Researcher: The target is UPF0235 protein FJR47_04130 from Sulfurimonas. Take the structures and every verdict on binding here as a prediction model's reasonable guesses, not as measurements.
Target sequence: MKARDLECIFYEWDRDVLVLNILGTPAAKRDVIGKVRGNQLKVSVKAQPEGGRATDYMVSFLAKEFGVSASNIEVVYGRESIHKQLRIKAPKKLPKVIEYK
Starting nanobody, numbered sequentially along the chain: QVQLQESGGGLVQAGDSLRLSCAASGRINSNYDMGWFRQAPGKEREFVAASGGDNIVRDSVKGRFTISRNNAKNTVYLQMNSLKPEDTAVYYCVAAPKGYFYLAARSSKSYYWGQGTQVTVSS

Backbone model:
């Protein structure tokens, strides 16, 4: 069993849609896709935590990282929470922590 | 090993309320999160709500739907207020080990699924 098979607990493919569980860190020094923590992928953004603005900023950041437009990213829940689930339609690029599906 | 039984579905009018219940039999304990997914005809199954460490609802139903749980009875409830026609779907109760529930719950052998209860909201 490859190590990558054990990492699928923080994401799953639903056809061409990538479903991601995210632990957000607003007001960070850098925008970065971080380490996996349990069933969540840490994502840090520089934007301040304010009325969903950090989430909008994070969606724009992730759109670039996954090679999609922001309109192809749905926030399923957690717009005003650090615990989020996103649906990313047909990503053209994948971060290193997400492989094959 | 674990069986989930939904109840409380039905036909209602827009603006009405419904309360869904899901009773778990078998070895459901504090190591399991419970919640609800739904599937409208021709649509993909989607997350609605989960009761685990915190209660979480899909942002599109926040303020209208509330999830609660009675651990002594191994039962989770979904209170659905101000129902709209777009809420029409089969509602599935789900139980999953802690740490897995927030994924799309389509693919894991570790998840238990109920049979579903139909909710129909007429205009």
């Amino acid at each position: 069993m490859k190590a990558r098979d054990l990492e699928c607990i923080f994401y799953e493919w639903d056809r061409d849609v990538l479903v991601l569980n995210i632990l957000g860190t607003p007001a960070a020094k850098r925008d970065v896709i971080g380490k996996v923590r349990g069933n969540q992928l840490k994502v840090s953004v520089k934007a301040q935590p304010e009325g969903g603005r950090a989430t909008d900023y994070m969606v724009s950041f992730l759109a670039k990282e996954f090679g999609v437009s922001a309109s192809n990213i749905e926030v399923v829940y957690g717009r005003e929470s650090i615990h989020k689930q996103l649906r990313i339609k047909a990503p053209k690029k994948l971060p290193k922590v997400i492989e094959y599906k | 090993q674990v069986q989930l039984q939904e109840s409380g579905g039905g036909l209602v009018q827009a603006g009405d309320s419904l309360r869904l219940s899901c009773a778990a039999s078998g070895r459901i304990n504090s190591n399991y999160d419970m919640g609800w997914f739904r599937q409208a005809p021709g649509k993909e199954r989607e997350f609605v709500a989960a009761s685990g460490g915190d209660n979480i609802v899909r942002d599109s139903v926040k303020g209208r739907f509330t999830i609660s749980r009675n651990n002594a009875k191994n039962t989770v409830y979904l209170q659905m207020n101000s129902l709209k026609p777009e809420d029409t779907a089969v509602y599935y109760c789900v139980a999953a080990p802690k740490g897995y529930f927030y994924l799309a719950a389509r693919s894991s052998k570790s998840y238990y699924w109920g049979q579903g209860t139909q909710v129909t909201v007429s205009s």

Researcher: The first design makes three mutations: isoleucine 56 to alanine and arginine 58 to tyrosine in CDR2, the second binding loop, and glycine 99 to histidine in CDR3, the third. Does it gain or lose affinity relative to the incumbent?

Modeller: It is predicted to lose affinity, so the starting nanobody stays the incumbent. There, Ile56 packs against the target's Tyr77, while Arg58 forms a salt bridge with the target's Glu74 and rests on Val76. Gly99 has no steady contact. The model finds no reliable placement for the variant, so its new contacts can't be read. Tyrosine has no positive charge to offer Glu74, which probably hurts, but the three mutations can't be separated.

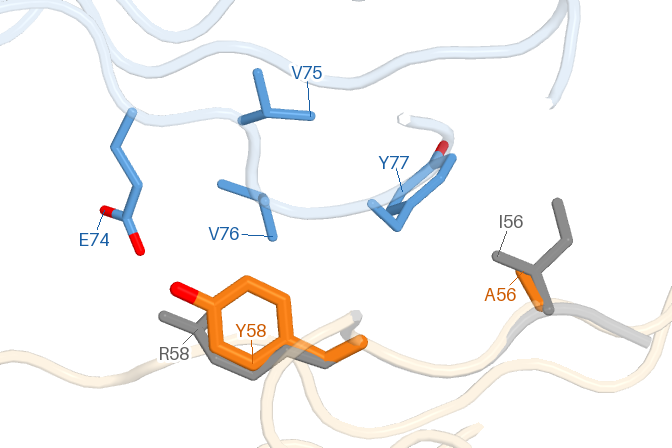
Arginine 58 to tyrosine and isoleucine 56 to alanine, with the old side chains gray, the new ones orange and target residues Glu74, Val75, Val76 and Tyr77 blue; the variant is laid onto the earlier design's pose. Here and below, any dashes link polar atoms that lie close in one sampled model; the description keeps to bonds found in a majority of the models.

Researcher: Evaluate valine 57 to tryptophan in CDR2 with tyrosine 102 to arginine and alanine 104 to serine in CDR3: better binder, worse, or equivalent?

Modeller: Worse binder, by prediction; the incumbent stands. In it, Tyr102 packs on the target's Tyr77, Val57 only grazes that same residue, and Ala104 lightly meets Val19 and Gln85. What replaces these contacts is unclear, because the variant's modelled pose is not dependable. One plausible cost is at 102, where a charged, flexible arginine takes the place of an aromatic ring. The much larger tryptophan may matter as well.

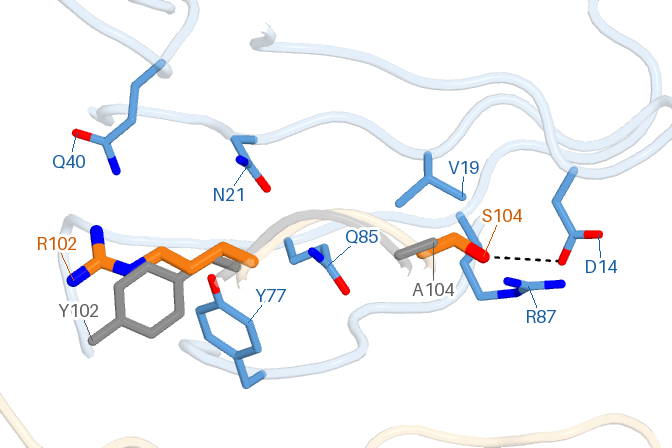
Tyrosine 102 to arginine and alanine 104 to serine, shown with target residues including Val19, Tyr77, Gln85 and Arg87.

Researcher: Could arginine 58 to threonine, tyrosine 100 to isoleucine and alanine 104 to glycine together give the binder a tighter hold on the target?

Modeller: No, a looser hold is predicted, and nothing is carried forward. The incumbent's Arg58 pairs with Glu74 of the target. Its two CDR3 partners here do less: Tyr100 brushes Asn39, and Ala104 makes light contact with Val19 and Gln85. The model gives no trustworthy view of the replacements. Threonine is short and uncharged, so losing the salt bridge is the likeliest cost, though the other two mutations could contribute.

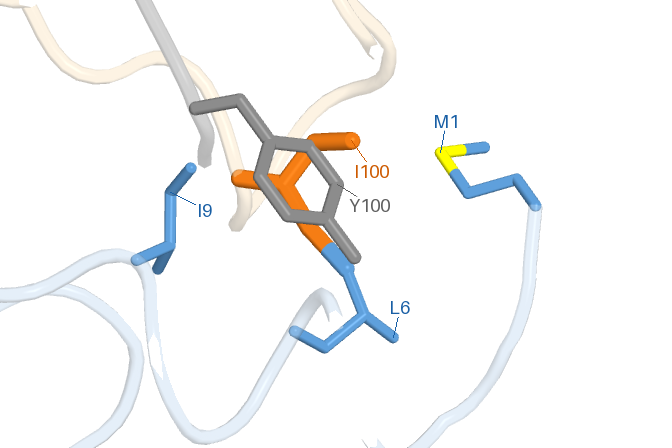
Tyrosine 100 to isoleucine, shown with target residues Met1, Leu6 and Ile9.

Researcher: What's the effect on binding, of arginine 58 to glutamate, tyrosine 100 to threonine and leucine 103 to arginine?

Modeller: Negative, as predicted; the incumbent is unchanged. Arg58 is again the residue with the strong contact, its salt bridge to the target's Glu74. Tyr100 and Leu103, both in CDR3, sit lightly against Asn39 and Cys8. No firm pose emerges for the variant. Glutamate at 58 would set a negative charge near Glu74's own, so repulsion is a reasonable suspicion, but the trio hides each mutation's share.

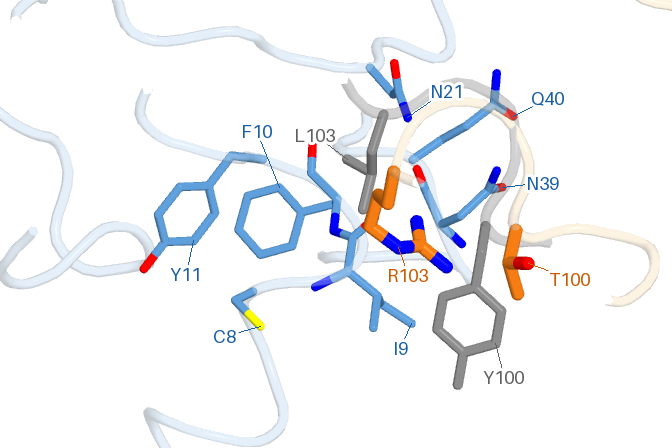
Leucine 103 to arginine and tyrosine 100 to threonine, laid onto the earlier design's pose, with target residues including Cys8, Ile9, Phe10 and Asn39.

Researcher: Is binding predicted to be better after arginine 58 to serine in CDR2 and leucine 103 to phenylalanine in CDR3, or not?

Modeller: Not; it's predicted to be worse, and the incumbent holds its place. Serine is small and neutral, so it can't keep Arg58's salt bridge with the target's Glu74, and that is the probable weak point. Leu103 has only a light contact with Cys8 in the incumbent. Whether the larger, aromatic phenylalanine finds anything there is unknown, since the computed placement is too uncertain to read.

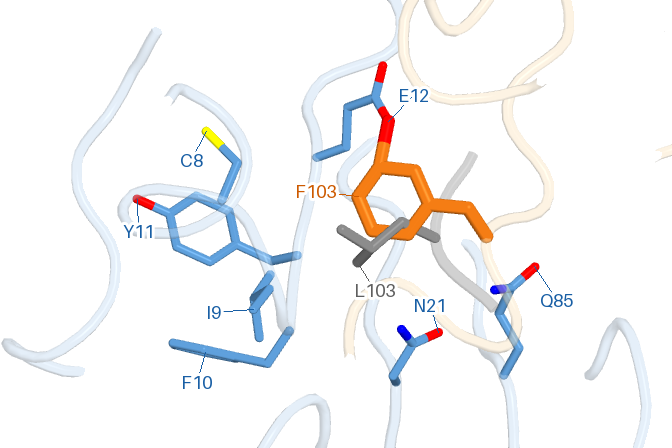
Leucine 103 to phenylalanine, shown with target residues including Cys8, Ile9, Phe10 and Glu12.

Researcher: Give me a call on arginine 58 to tyrosine, tyrosine 100 to valine and alanine 104 to tyrosine: keep, cut, or indifferent?

Modeller: Cut; binding is predicted to worsen, and the incumbent remains. Arg58 loses its charge, and with it the means to pair with the target's Glu74. In CDR3, Tyr100's slight contact with Asn39 and Ala104's with Val19 and Gln85 are both put at risk. The variant can't be placed with confidence. The missing charge may be enough to explain the drop, but a bulky tyrosine at 104 could be crowding the interface too.

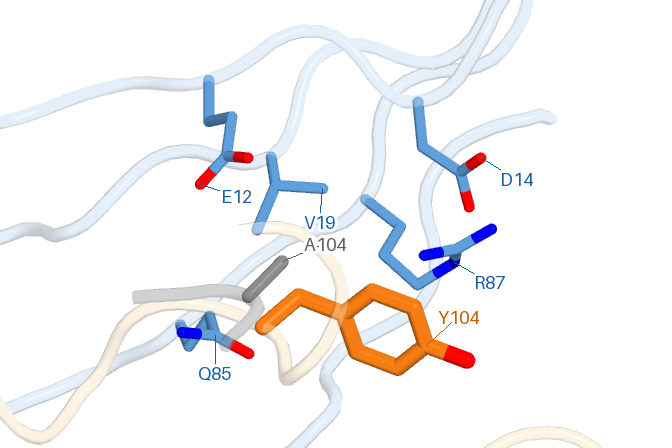
Alanine 104 to tyrosine, shown with target residues Glu12, Asp14, Val19, Gln85 and Arg87.

Researcher: Now a single mutation in CDR2, valine 57 to isoleucine. Does it gain or lose affinity relative to the incumbent?

Modeller: Neither gain nor loss is predicted, so the incumbent keeps Val57. Both side chains touch the target's Tyr77 only lightly. The modelled pose shifts somewhat, and Ser107 in CDR3 gives up a backbone hydrogen bond to Glu12. The flat result probably reflects how alike the two residues are: both are branched and hydrophobic, and isoleucine is only slightly larger.

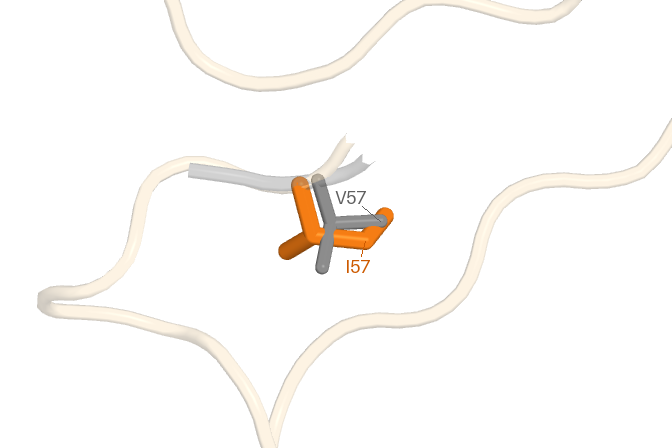
Valine 57 to isoleucine, where no target residue is close enough to be drawn.

Researcher: Evaluate the same valine 57 to isoleucine, now joined by glycine 99 to valine in CDR3: better binder, worse, or equivalent?

Modeller: Better binder, by prediction. Both mutations carry forward, and this design becomes the incumbent. Gly99 had no steady contact; Val99's backbone now hydrogen-bonds to the target's Asn39. Nearby, Leu103 packs on Glu12. Since isoleucine 57 alone was flat, the gain seems to depend on valine 99. Valine is less flexible than glycine, which may help hold this stretch of the loop in place.

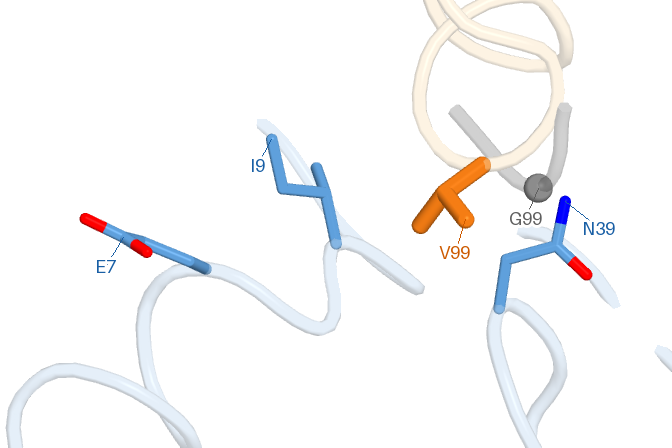
Glycine 99 to valine, shown with target residues Glu7, Ile9 and Asn39.

Researcher: Could isoleucine 57 to proline, on its own, give the binder a tighter hold on the target?

Modeller: No, a much looser hold is predicted, and Ile57 stays. That residue touches Tyr77 only slightly, so the lost side-chain contact hardly accounts for so large a drop. The likelier cause is the backbone: proline is rigid and lacks the backbone N–H of other residues, which may disturb CDR2 around it. The model offers no dependable pose to check this against.

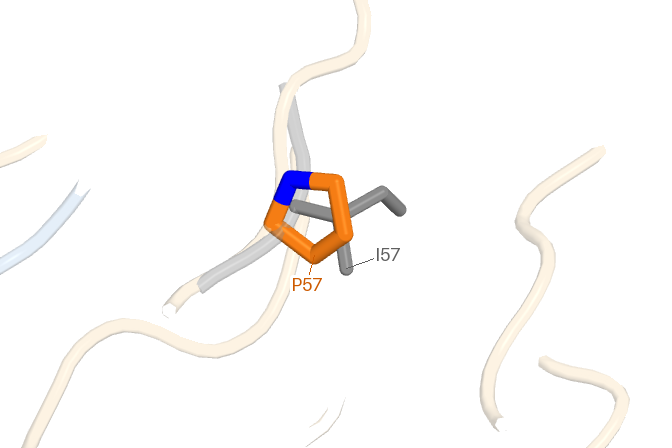
Isoleucine 57 to proline, laid onto the earlier design's pose, with no target residue close enough to be drawn.

Researcher: What's the effect on binding, of arginine 58 to aspartate in CDR2 with valine 99 to tryptophan and tyrosine 100 to arginine in CDR3?

Modeller: Negative, and strongly so in the predictions; the incumbent is kept. Three working residues change at once. Arg58 holds its salt bridge with the target's Glu74, Val99's backbone bonds to Asn39, and Tyr100 packs on Ile9. No convincing pose replaces them. Aspartate would bring a negative charge towards Glu74, a probable penalty, but the tryptophan and the arginine may each add to the damage.

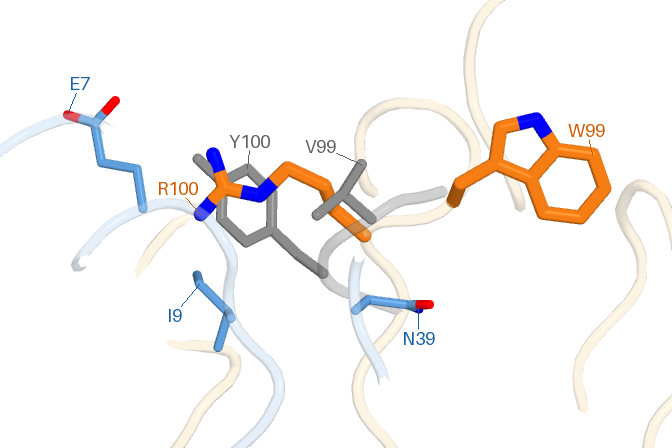
Valine 99 to tryptophan and tyrosine 100 to arginine, laid onto the earlier design's pose, with target residues Glu7, Ile9 and Asn39.

Researcher: Is binding predicted to be better after asparagine 31 to aspartate in CDR1, with tyrosine 102 to phenylalanine and alanine 105 to glycine in CDR3, or not?

Modeller: Better, yes, by prediction; all three are carried into a new incumbent. Residue 31 has no steady contact before or after. Phe102 keeps the backbone hydrogen bond to the target's Gln85 but drops the packing on Tyr77. Ala105 merely grazed Glu12, whereas Gly105's backbone hydrogen-bonds to it. Phe101 now packs on Asn39, while Val99 loses its bond there. Glycine's flexibility may allow the new bond, but the gain belongs to the set.

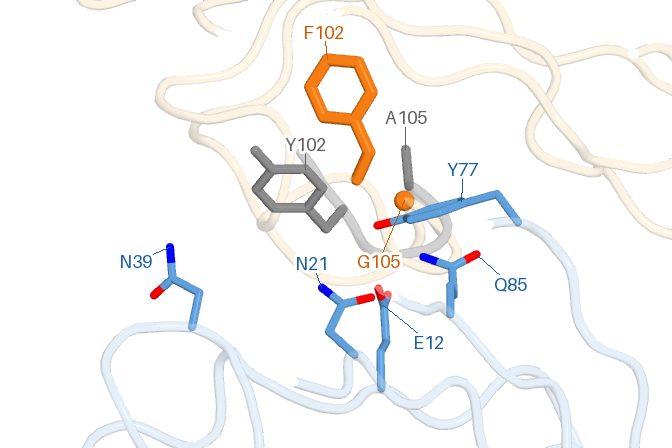
Tyrosine 102 to phenylalanine and alanine 105 to glycine, shown with target residues including Glu12, Asn39, Tyr77 and Gln85.

Researcher: Give me a call on tyrosine 100 to histidine and phenylalanine 101 to tyrosine, neighbours in CDR3: keep, cut, or indifferent?

Modeller: Indifferent; predicted binding is flat, and the incumbent retains Tyr100 and Phe101. His100 keeps a faint contact with the target's Asn39 but loses those with Ile9 and Asn21. Tyr101 does more than Phe101, which packed on Asn39 alone: it also packs on Asn21, Gln40 and His83, and hydrogen-bonds to His83. Its backbone bonds to Asn21. Why these additions bring no predicted gain, the contacts don't say.

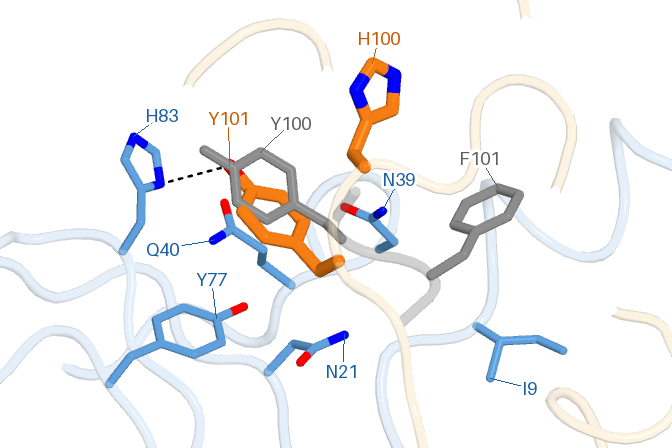
Phenylalanine 101 to tyrosine and tyrosine 100 to histidine, shown with target residues including Asn21, Asn39, Gln40 and His83.

Researcher: Does the design with glycine 53 to serine and isoleucine 56 to threonine in CDR2, plus proline 97 to arginine in CDR3, gain or lose affinity relative to the incumbent?

Modeller: It is predicted to gain affinity, and the three mutations join the incumbent. The contacts don't explain why. Thr56 packs on the target's Tyr77 just as Ile56 did, and positions 53 and 97 have no steady contact before or after. What can be said is that threonine, smaller and more polar, still suits the spot beside Tyr77. Credit can't be divided among the three.

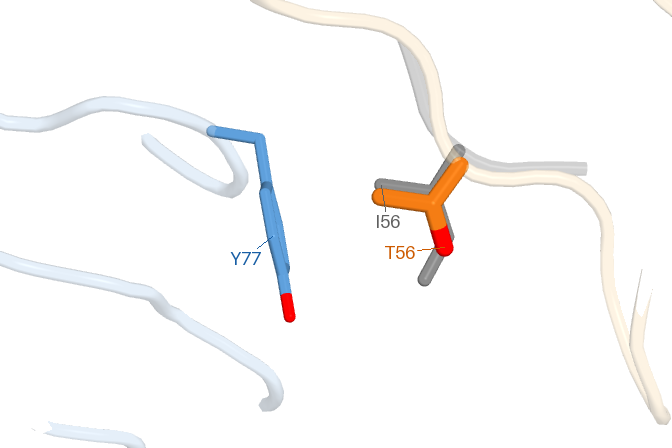
Isoleucine 56 to threonine, shown with target residue Tyr77.

Researcher: Evaluate asparagine 29 to aspartate in CDR1, made alone: better binder, worse, or equivalent?

Modeller: Better binder, by prediction, and Asp29 enters the incumbent. As the only mutation, it gets the credit, yet it has no steady contact with the target, and neither did Asn29. The changes appear in CDR3: Val99 packs on Cys8 and pairs backbone to backbone with Ile9, and Tyr100 packs on Glu12. The mutation adds a negative charge, but how that would lead to these contacts is unclear.

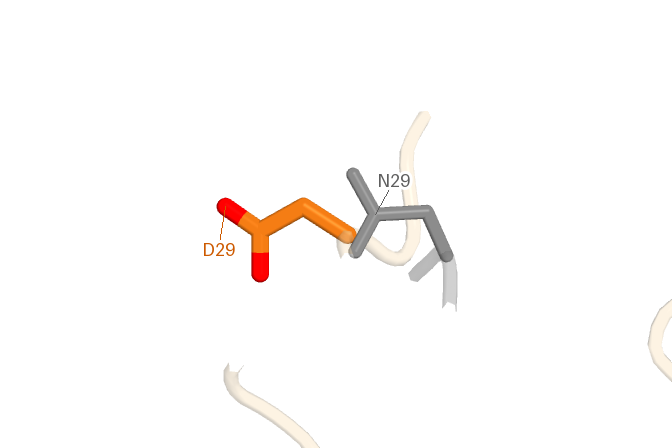
Asparagine 29 to aspartate, with the old binder laid onto the new pose and no target residue close enough to be drawn.

Researcher: Could isoleucine 57 to methionine and aspartate 59 to tryptophan in CDR2, with tyrosine 111 to asparagine in CDR3, give a tighter hold on the target?

Modeller: No, a far looser hold is predicted; the incumbent stays as it is. Asp59 is a busy residue. Its backbone pairs with that of the target's Val76, it packs on Tyr77, and its side chain hydrogen-bonds to the backbone of Gly78 and Arg79. Tyr111 hydrogen-bonds to Glu12, and Ile57 does little. The variant has no credible pose. Tryptophan is bulky and lacks aspartate's carboxylate, so 59 is a likely culprit, though not an isolated one.

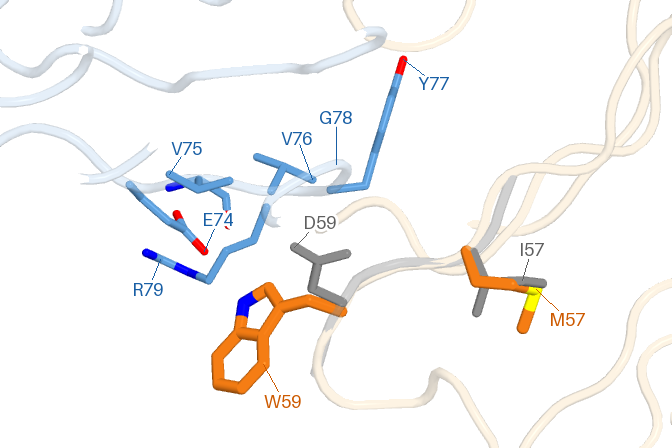
Aspartate 59 to tryptophan and isoleucine 57 to methionine, laid onto the earlier design's pose, with target residues including Glu74, Val76, Tyr77 and Gly78.

Researcher: What's the effect on binding, of tyrosine 100 to aspartate and leucine 103 to isoleucine in CDR3?

Modeller: Negative, again by a wide predicted margin, so neither is adopted. Tyr100 packs on the target's Ile9 and Glu12; Asp100 only skims Asn39. Leu103 packs on Ile9, Phe10, Tyr11, Glu12, Val19 and Asn21, but Ile103 keeps just Ile9 and Glu12. The pose shifts, and backbone bonds from Lys98, Val99 and Ala104 disappear. A negative charge near Glu12 is probably unwelcome, but the pair can't be untangled.

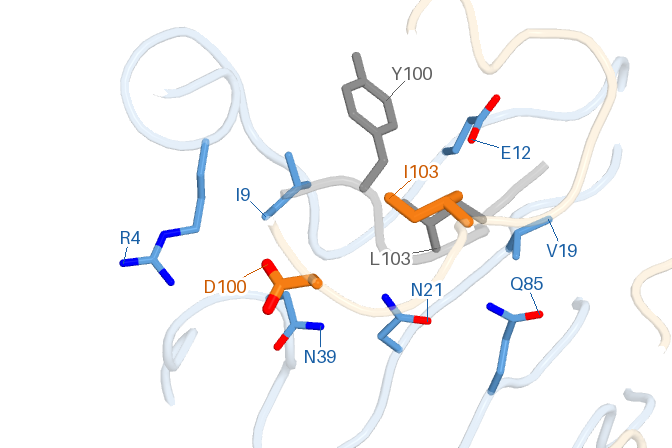
Leucine 103 to isoleucine and tyrosine 100 to aspartate, shown with target residues including Ile9, Glu12, Val19 and Asn39.

Researcher: Is binding predicted to be better after tyrosine 100 to alanine and serine 110 to asparagine, both in CDR3, or not?

Modeller: Better, yes, in the predictions, and both mutations go into the incumbent. Ala100 still packs on the target's Ile9. It gives up Tyr100's packing on Glu12, but its backbone hydrogen-bonds to Asn21. Asn110 lightly touches Ile9, where Ser110 had no steady contact, and Leu103 extends its packing to Leu20. The small alanine may let the loop settle closer, though asparagine 110 could share the credit.

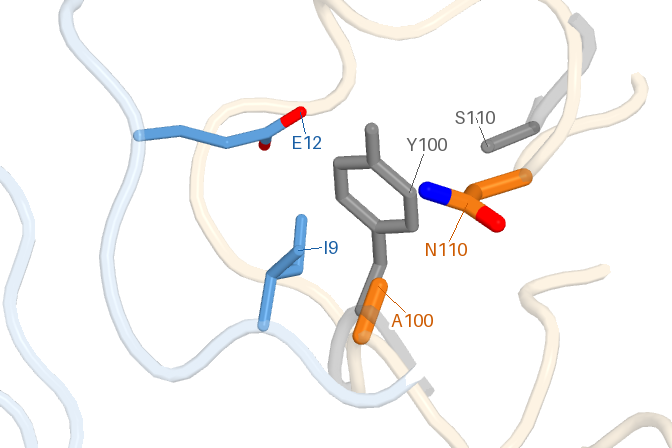
Tyrosine 100 to alanine and serine 110 to asparagine, shown with target residues Ile9 and Glu12.

Researcher: Give me a call on phenylalanine 101 to leucine and leucine 103 to aspartate in CDR3: keep, cut, or indifferent?

Modeller: Cut; binding is predicted to be far worse, and the incumbent stands. Leu103 packs on the target's Ile9, Phe10, Tyr11, Glu12, Val19, Leu20 and Asn21. Phe101 makes only light contacts, with Asn21, Asn39, Tyr77 and Gln85. The variant's pose is unreliable. A charged aspartate is a poor match for this largely hydrophobic patch and would sit near the acidic Glu12, so it probably does much of the harm, but leucine 101 came with it.

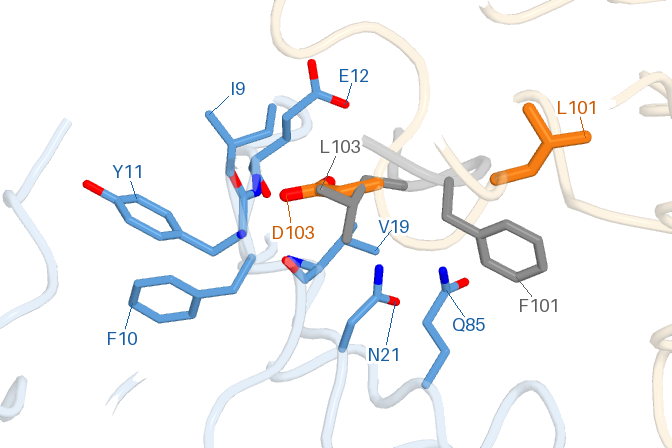
Leucine 103 to aspartate and phenylalanine 101 to leucine, laid onto the earlier design's pose, with target residues including Ile9, Phe10, Tyr11 and Val19.

Researcher: Which design is the overall best, and how does it compare with the start?

Modeller: It is the one with alanine 100 and asparagine 110, on top of everything carried forward before them. It is predicted to bind far better than the starting nanobody, with a confidently modelled interface.
Best design: QVQLQESGGGLVQAGDSLRLSCAASGRIDSDYDMGWFRQAPGKEREFVAASGSDNTIRDSVKGRFTISRNNAKNTVYLQMNSLKPEDTAVYYCVAARKVAFFLAGRSSKNYYWGQGTQVTVSS

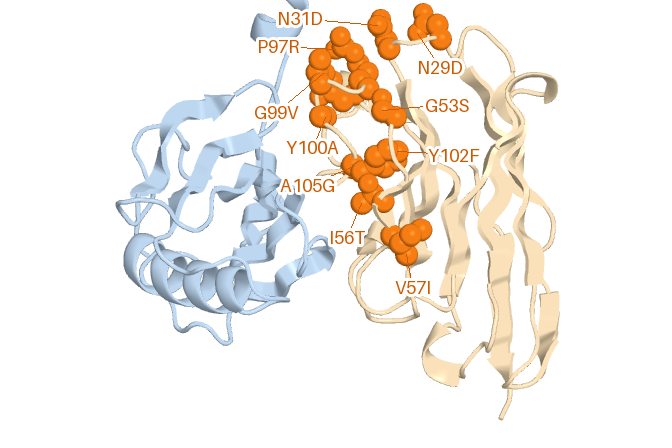
The whole final complex, with the target pale blue, the binder pale orange and the side chains that differ from the start shown as orange spheres.

Researcher: So what does this target want from a binder?

Modeller: The predictions favor two anchors. In CDR2, position 58 wants a positive charge for Glu74: tyrosine, threonine, serine, glutamate and aspartate all appear in weaker designs, though always with other mutations. Asp59 is worth keeping for its bonds around Val76 to Arg79; only tryptophan was tried there, in company. Position 57 accepts valine or isoleucine but not proline, which was tested alone. Threonine works at 56.

In CDR3, Leu103 fills the hydrophobic patch from Ile9 to Leu20. Arginine, phenylalanine, isoleucine and aspartate there all belong to weaker designs, none tested alone. Valine suits 99, while histidine and tryptophan fared badly in combinations. Alanine at 100 and glycine at 105 sit in improved designs, and their backbones bond to Asn21 and Glu12. Ala104 is best left alone, though its replacements were never isolated.

Charge matching is the other theme. In the final model, Asp31 pairs with Arg4, Arg97 with Glu7, Arg106 with Asp14 and Glu44 with Arg87. Asp29 helps without touching the target, for reasons the contacts don't show. The things to avoid are a negative charge facing Glu74, a charge in Leu103's place, and proline at 57.